# Side-chain changes in a minibinder against an ankyrin repeat protein

The target was an ankyrin repeat domain-containing protein from the Bacteroidota/Chlorobiota group.

Target sequence: MDEYDAKVLIAFGETFSGNEELLNWLLNNGFQELAALSSSIRGSREAADWLMKNGYPHFVALDLAIDHNQDSYNWLMKNGYSFYATFADACNKDEMAIKWFQDNDLKVFLFLVAKINHFRDNQTFDYHKLRF

Starting minibinder: MSREQYFRGLLRANELAASGDATEAELDRLSLEVLEEFVETEEFEEFSARERRSLREAVRRLRRKVEA

The predicted pose of the binder on its target:
Amino acid sequence: MDEYDAKVLIAFGETFSGNEELLNWLLNNGFQELAALSSSIRGSREAADWLMKNGYPHFVALDLAIDHNQDSYNWLMKNGYSFYATFADACNKDEMAIKWFQDNDLKVFLFLVAKINHFRDNQTFDYHKLRF
Amino acid sequence: MSREQYFRGLLRANELAASGDATEAELDRLSLEVLEEFVETEEFEEFSARERRSLREAVRRLRRKVEA
Repeated sequence: MDEYDAKVLIAFGETFSGNEELLNWLLNNGFQELAALSSSIRGSREAADWLMKNGYPHFVALDLAIDHNQDSYNWLMKNGYSFYATFADACNKDEMAIKWFQDNDLKVFLFLVAKINHFRDNQTFDYHKLRF
Repeated sequence: MSREQYFRGLLRANELAASGDATEAELDRLSLEVLEEFVETEEFEEFSARERRSLREAVRRLRRKVEA
């Protein structure tokens, strides 16, 4: 994820709040893997399958690590994707991971953390309503 | 920061961690800063008029949230 320009990452982050304009921009500008990652994090098994088949297993592992999958977290760490593991830690409110992004002038990734967490909080609220 | 420095920092923070969390409000303020800086760049102007309008609305929405 650190290989993407800020423009691309900001567009990616806005897709978590349902911005279809920027989702289409990602698809039309050669960033379909980020559109798929957004869709996968937002619950699409089809998008997760696409990521796996198209050479993005580390994005699938990131998605799972955000959801507390320890095996996926360990896979990221062992396979040279510690940046993604740190990002998953930040999504799970690990103070040291958040501070690391702040200290390294990687604020755009904390913007992404906020967008993903806002999505997850709304999803949790929907779950509670469905428990009736 | 090297991966080794990151991991040693992670281990040290786990040993010394206080129970404080970054708040949603703190991340929202940081997100607003990121978006406000971006909409002043040449990269922002490369988006279509419709795309730029949606991003400006996102800025306004987040600013209202932060200032509430």

Every structure and binding effect described here was predicted by computation, and none was measured.

## Helices 2 and 3

Step 1 combined S31Y and E37D in the binder's second helix. Ser31 lay against the target's Phe111, while Glu37 had no lasting contact. The pair was predicted to destabilize the complex severely, and the starting design remained the parent, the sequence on which further changes were made. The variant could not be placed reliably. Tyrosine may have been too large for the space beside Phe111, though the two changes were not tested separately.

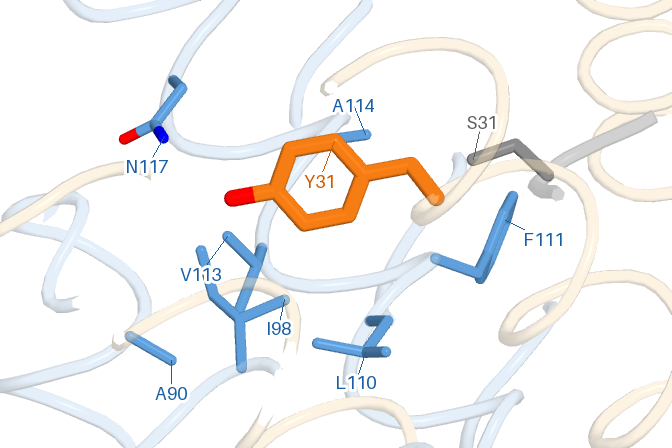
S31Y overlaid on the parent's pose near target Leu110, Phe111 and Ala114, with the old side chain gray, the new one orange and target residues blue. Throughout, dashed lines are the polar contacts of just the one model drawn; the text counts only contacts that most of the models share.

In step 2, E46V replaced a helix 3 glutamate that formed a salt bridge with the target's Lys7. This was expected to reduce affinity and was dropped. Valine made no persistent contact, and binder Val34 also lost touch with target Ile10. The missing charge pair was the likeliest cause.

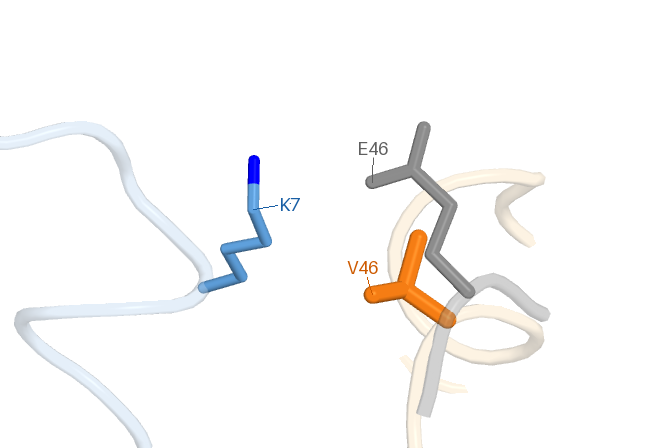
E46V beside target Lys7.

Step 3 paired E33D with L55F. Binder Glu33 formed a salt bridge with target Lys107, and Leu55, in helix 4, rested on target Glu14 and Leu22. The variant was inferior by the score and was set aside. Phe55 kept those neighbors and reached Ile10 and Ala11 as well, but the binder shifted and Asp33 lost the bridge. Aspartate, one carbon shorter than glutamate, may have fallen short of the lysine, or the bulkier ring may have displaced the binder.

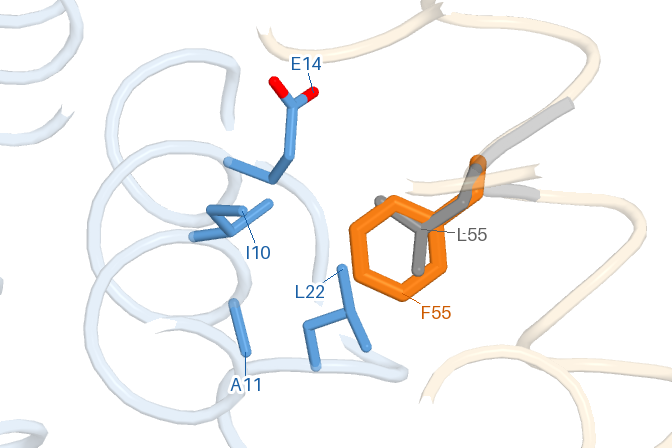
L55F among target Ile10, Ala11, Glu14 and Leu22.

Step 4 brought R3N and L30Y. Binder Arg3 had no regular partner, whereas Leu30 sat against target Lys107 and Leu110. Together the changes were expected to hurt badly, so neither was kept. Asn3 also stayed out of contact. In a shifted pose, Tyr30 touched Lys107 and hydrogen-bonded to target Gln102, but left Leu110. The new polar bond may have been a poor trade for that hydrophobic contact.

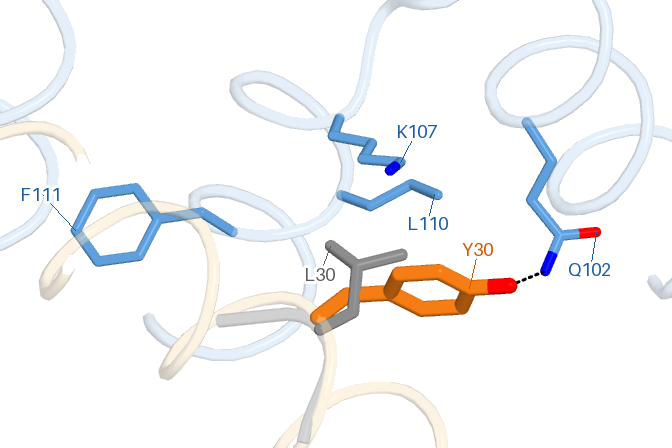
L30Y near target Gln102, Lys107, Leu110 and Phe111.

## The loop and helix 1

Step 5, F47I, altered a binder loop residue whose ring nestled against target Lys7, Leu22 and Trp25. A large drop in affinity was expected, and the parent stood. No dependable pose emerged. Isoleucine is hydrophobic too, but its shorter, branched shape probably could not replace a flat ring in this site.

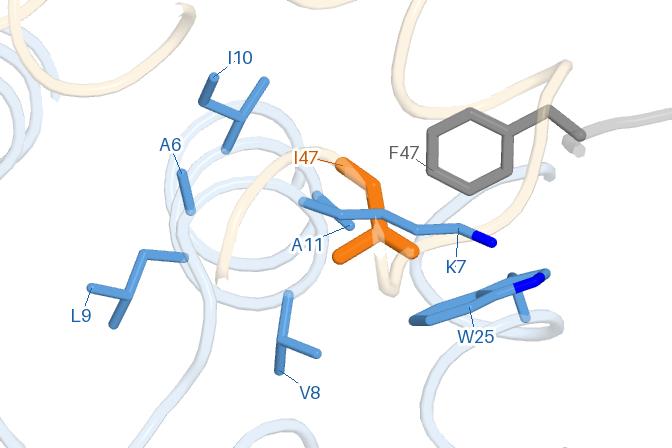
F47I overlaid on the parent's pose near target Lys7, Ile10 and Trp25.

Step 6 joined F7L, at a helix 1 position with no sustained target contact, to F47L, which replaced the same ring beside Leu22 and Trp25. This variant was far inferior by the score and was discarded. Its placement was uncertain too. That fitted a need for an aromatic residue at 47, although F7L could have contributed by disturbing the binder's fold.

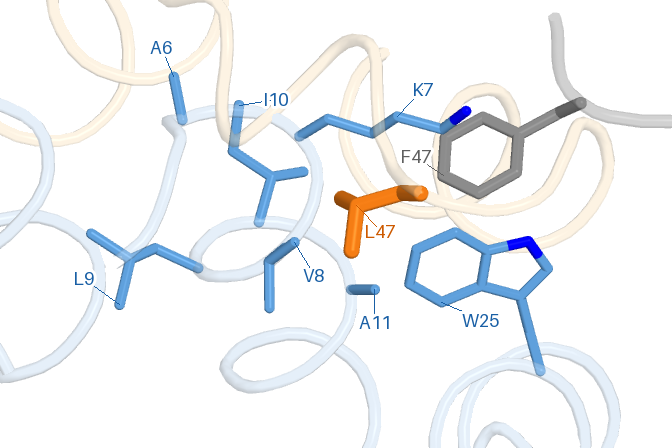
F47L overlaid on the parent's pose near target Lys7, Ile10 and Trp25.

In step 7, Y6F removed the hydroxyl from binder Tyr6, which had no consistent target contact in this parent. The change was expected to hurt and was not retained. Phe6 found no partner either, and the pose moved. The contacts did not explain the loss.

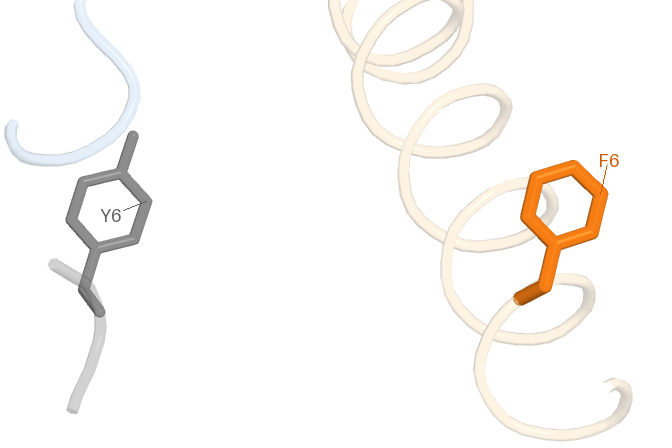
Y6F with the parent overlaid on the variant's pose and no target residue near enough to draw.

Step 8 tried F47R, putting a charged side chain where the binder's ring met target Lys7, Leu22 and Trp25. The complex was predicted to be strongly destabilized, and Phe47 stayed. Again there was no trustworthy pose. Arginine probably fitted the largely nonpolar site poorly, and its positive charge would have been close to Lys7.

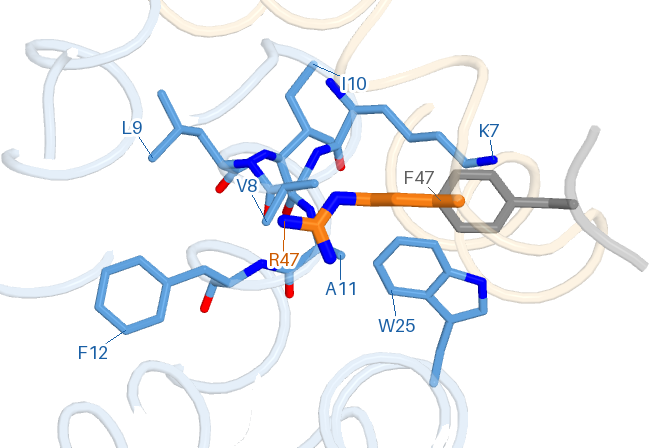
F47R overlaid on the parent's pose near target Lys7, Ile10 and Trp25.

## Around target Lys7 and Phe111

Step 9 combined S31A and E43Q. Binder Ser31 touched target Phe111, while Glu43 leaned on target Lys7 near the like-charged Asp5. The pair was expected to enhance affinity, and this variant became the parent. Ala31 still met Phe111, and Gln43 stayed against Lys7 while hydrogen-bonding to its backbone. Binder Leu27, Leu35 and Lys65 gained contacts with target Ile98, Ile10 and His118, respectively, although Val34 lost Ile10. Glutamine plausibly relieved charge repulsion, and alanine suits both a helix and a nonpolar neighbor, but the credit could not be divided.

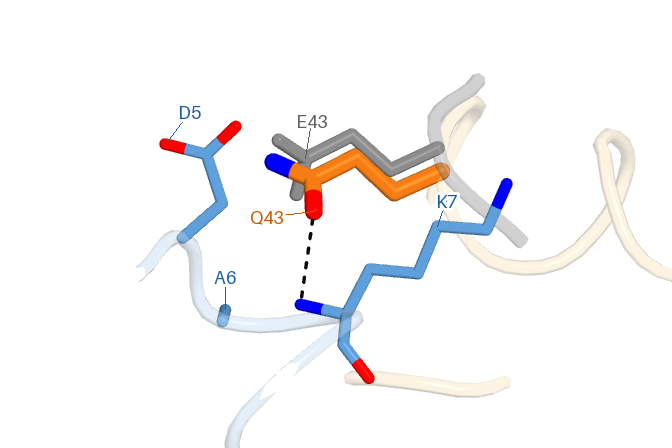
E43Q beside target Asp5, Ala6 and Lys7.

Step 10, L35T, shortened a binder side chain that spanned target Ile10 and Phe111. By the score the result was inferior, so leucine remained. Thr35 held on to Phe111 alone. Elsewhere, binder Glu51 gained a contact with target Glu21, and binder Thr23 lost one with target Glu95. A small, polar residue probably covered the hydrophobic patch less well.

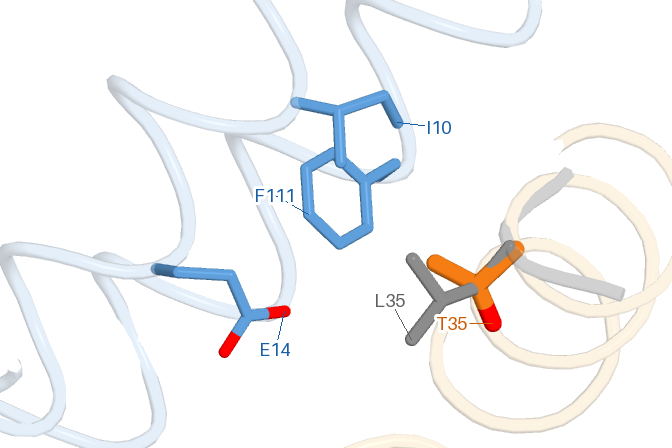
L35T near target Ile10, Glu14 and Phe111.

Step 11 made R3Y and A58R. Binder Arg3 had no stable contact, and Ala58 only grazed target Glu14. These changes were expected to reduce affinity sharply and were rejected. No credible pose was found. Arginine might have paired with Glu14, but it might also have lacked room, and the effect of Tyr3 could not be separated.

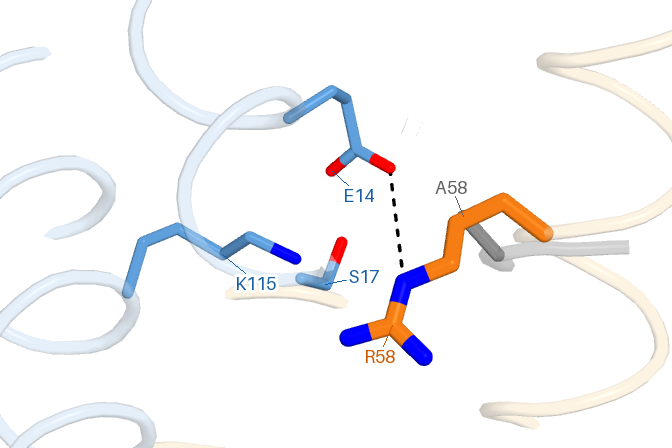
A58R near target Glu14, Ser17 and Lys115.

In step 12, A31R replaced the binder's methyl group against target Phe111 with a long, charged chain. It was predicted to destabilize the complex greatly and was not carried forward. The variant had no convincing placement. Taken with the tyrosine variant of step 1, this suggested that position 31 had room for only a small residue.

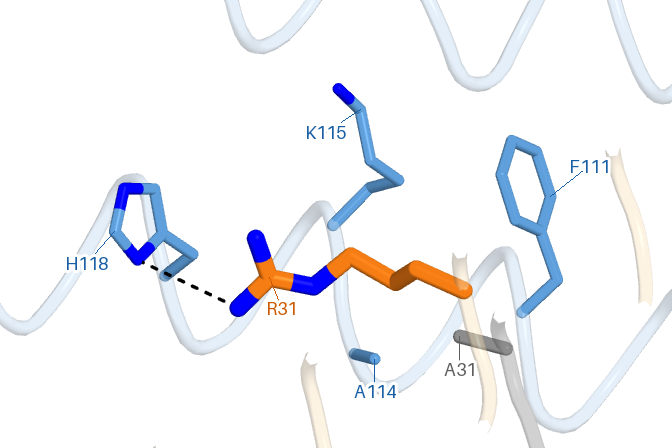
A31R near target Phe111, Ala114, Lys115 and His118.

## The start of helix 2 and its surroundings

Step 13 reversed a charge with E24K. In this parent, binder Glu24 formed a salt bridge with target Lys93 but also lay near the negative Asp121. Expected affinity was essentially unchanged, and the parent was kept. Lys24 bridged to Asp121 instead, while binder Thr23 lost its contact with target Glu95. With both charges nearby, the change seemed merely to trade partners.

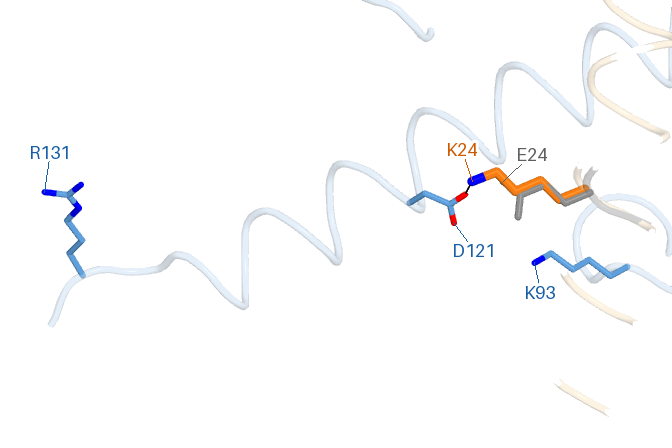
E24K near target Lys93, Asp121 and Arg131.

Step 14, L30V, trimmed a binder leucine that now touched target Gln102, Lys107 and Leu110. The change was expected to help, and the variant took over as parent. Val30 gave up Gln102 but kept Lys107 and Leu110. A compact side chain may have let the helix settle more comfortably, though no new contact accounted for the gain.

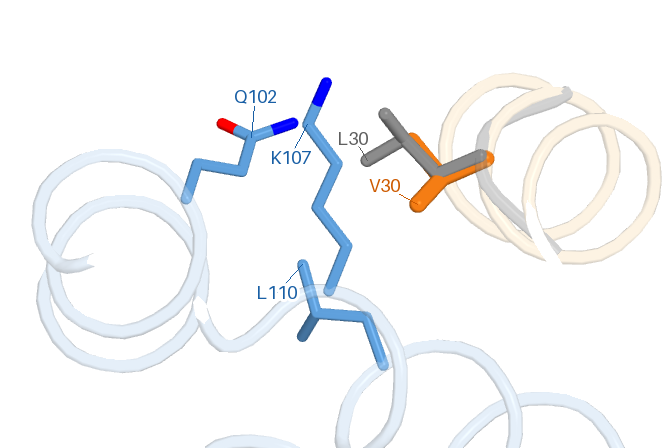
L30V beside target Gln102, Lys107 and Leu110.

Step 15, V30W, put a large ring in place of the binder valine lying against target Lys107 and Leu110. Affinity was expected to fall, so valine stayed. Trp30 touched Gln102 and Lys107, and binder Glu26 gained a hydrogen bond to target Gln102. Like tyrosine earlier, however, tryptophan lost Leu110, suggesting that large rings could not fit against that residue.

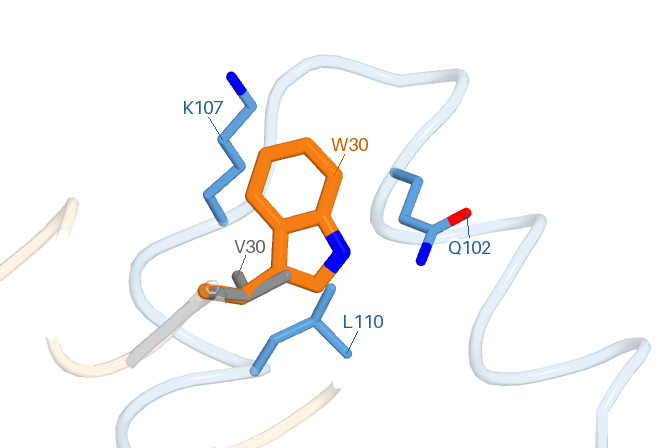
V30W beside target Gln102, Lys107 and Leu110.

Step 16 combined Y6F with E51R. In this parent, binder Tyr6 touched and hydrogen-bonded to target Asp89, while Glu51 lay along target Leu22 and Trp25. The variant was markedly inferior by the score and was abandoned. It yielded no reliable pose. Phenylalanine could not have made the hydroxyl's bond, and arginine may have disrupted the packing near Trp25. Y6F alone had hurt less in step 7, but on a different parent, so the blame remained uncertain.

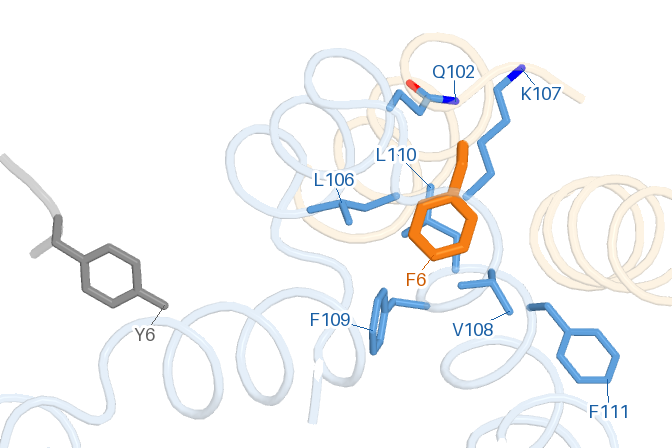
Y6F overlaid on the parent's pose near target Lys107, Leu110 and Phe111.

Step 17 tested E24K on the Val30 parent, where binder Glu24 sat near target Asp121 without bridging to Lys93. The predicted effect on stability was negligible, and glutamate was retained. Lys24 only brushed Asp121, while binder Glu26 gained a hydrogen bond to target Gln102. The charge at position 24 again appeared to matter little.

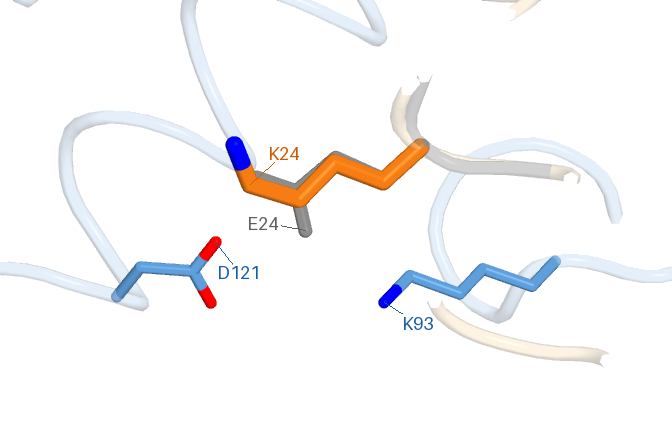
E24K near target Lys93 and Asp121.

## What the target wants from a binder

The best design came from step 14 and carried L30V, S31A and E43Q. It was far superior to the start by the score, and its interface was modelled with confidence.

Final sequence: MSREQYFRGLLRANELAASGDATEAELDRVALEVLEEFVETEQFEEFSARERRSLREAVRRLRRKVEA

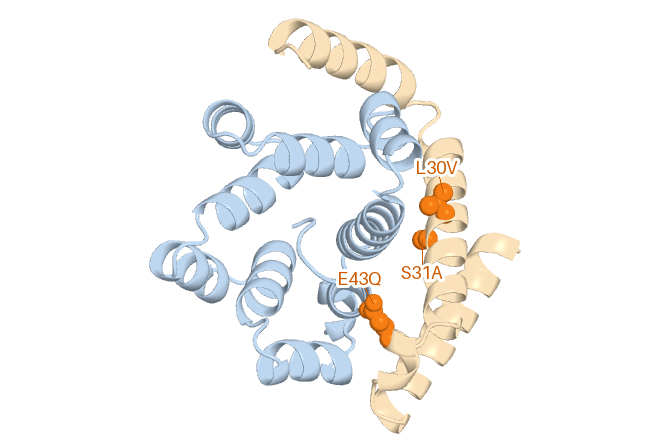
The whole final complex, with the target pale blue, the binder pale orange and side chains that differ from the start as orange spheres.

The predictions favored a nonpolar face on binder helix 2, where Leu27, Val30, Ala31, Val34, Leu35 and Phe38 covered a target surface including Ile10, Ile98, Val108, Leu110 and Phe111. Position 30 did best with a compact hydrophobic residue, 31 with a small one, and 35 with leucine's reach. In the loop, no tested substitute matched Phe47 against target Leu22 and Trp25.

Around these patches, the models favored Glu46 paired with target Lys7 and keeping Tyr6, which ended up bonded to target Asp89. Glu33 opposite target Lys107 and neutral Gln43 near target Asp5 also looked preferable, though both were tested only alongside other changes. Position 24 accepted either charge. The predictions argued against large rings at 30, bulk at 31, a short polar residue at 35, and giving up the ring at 47 or the charge at 46.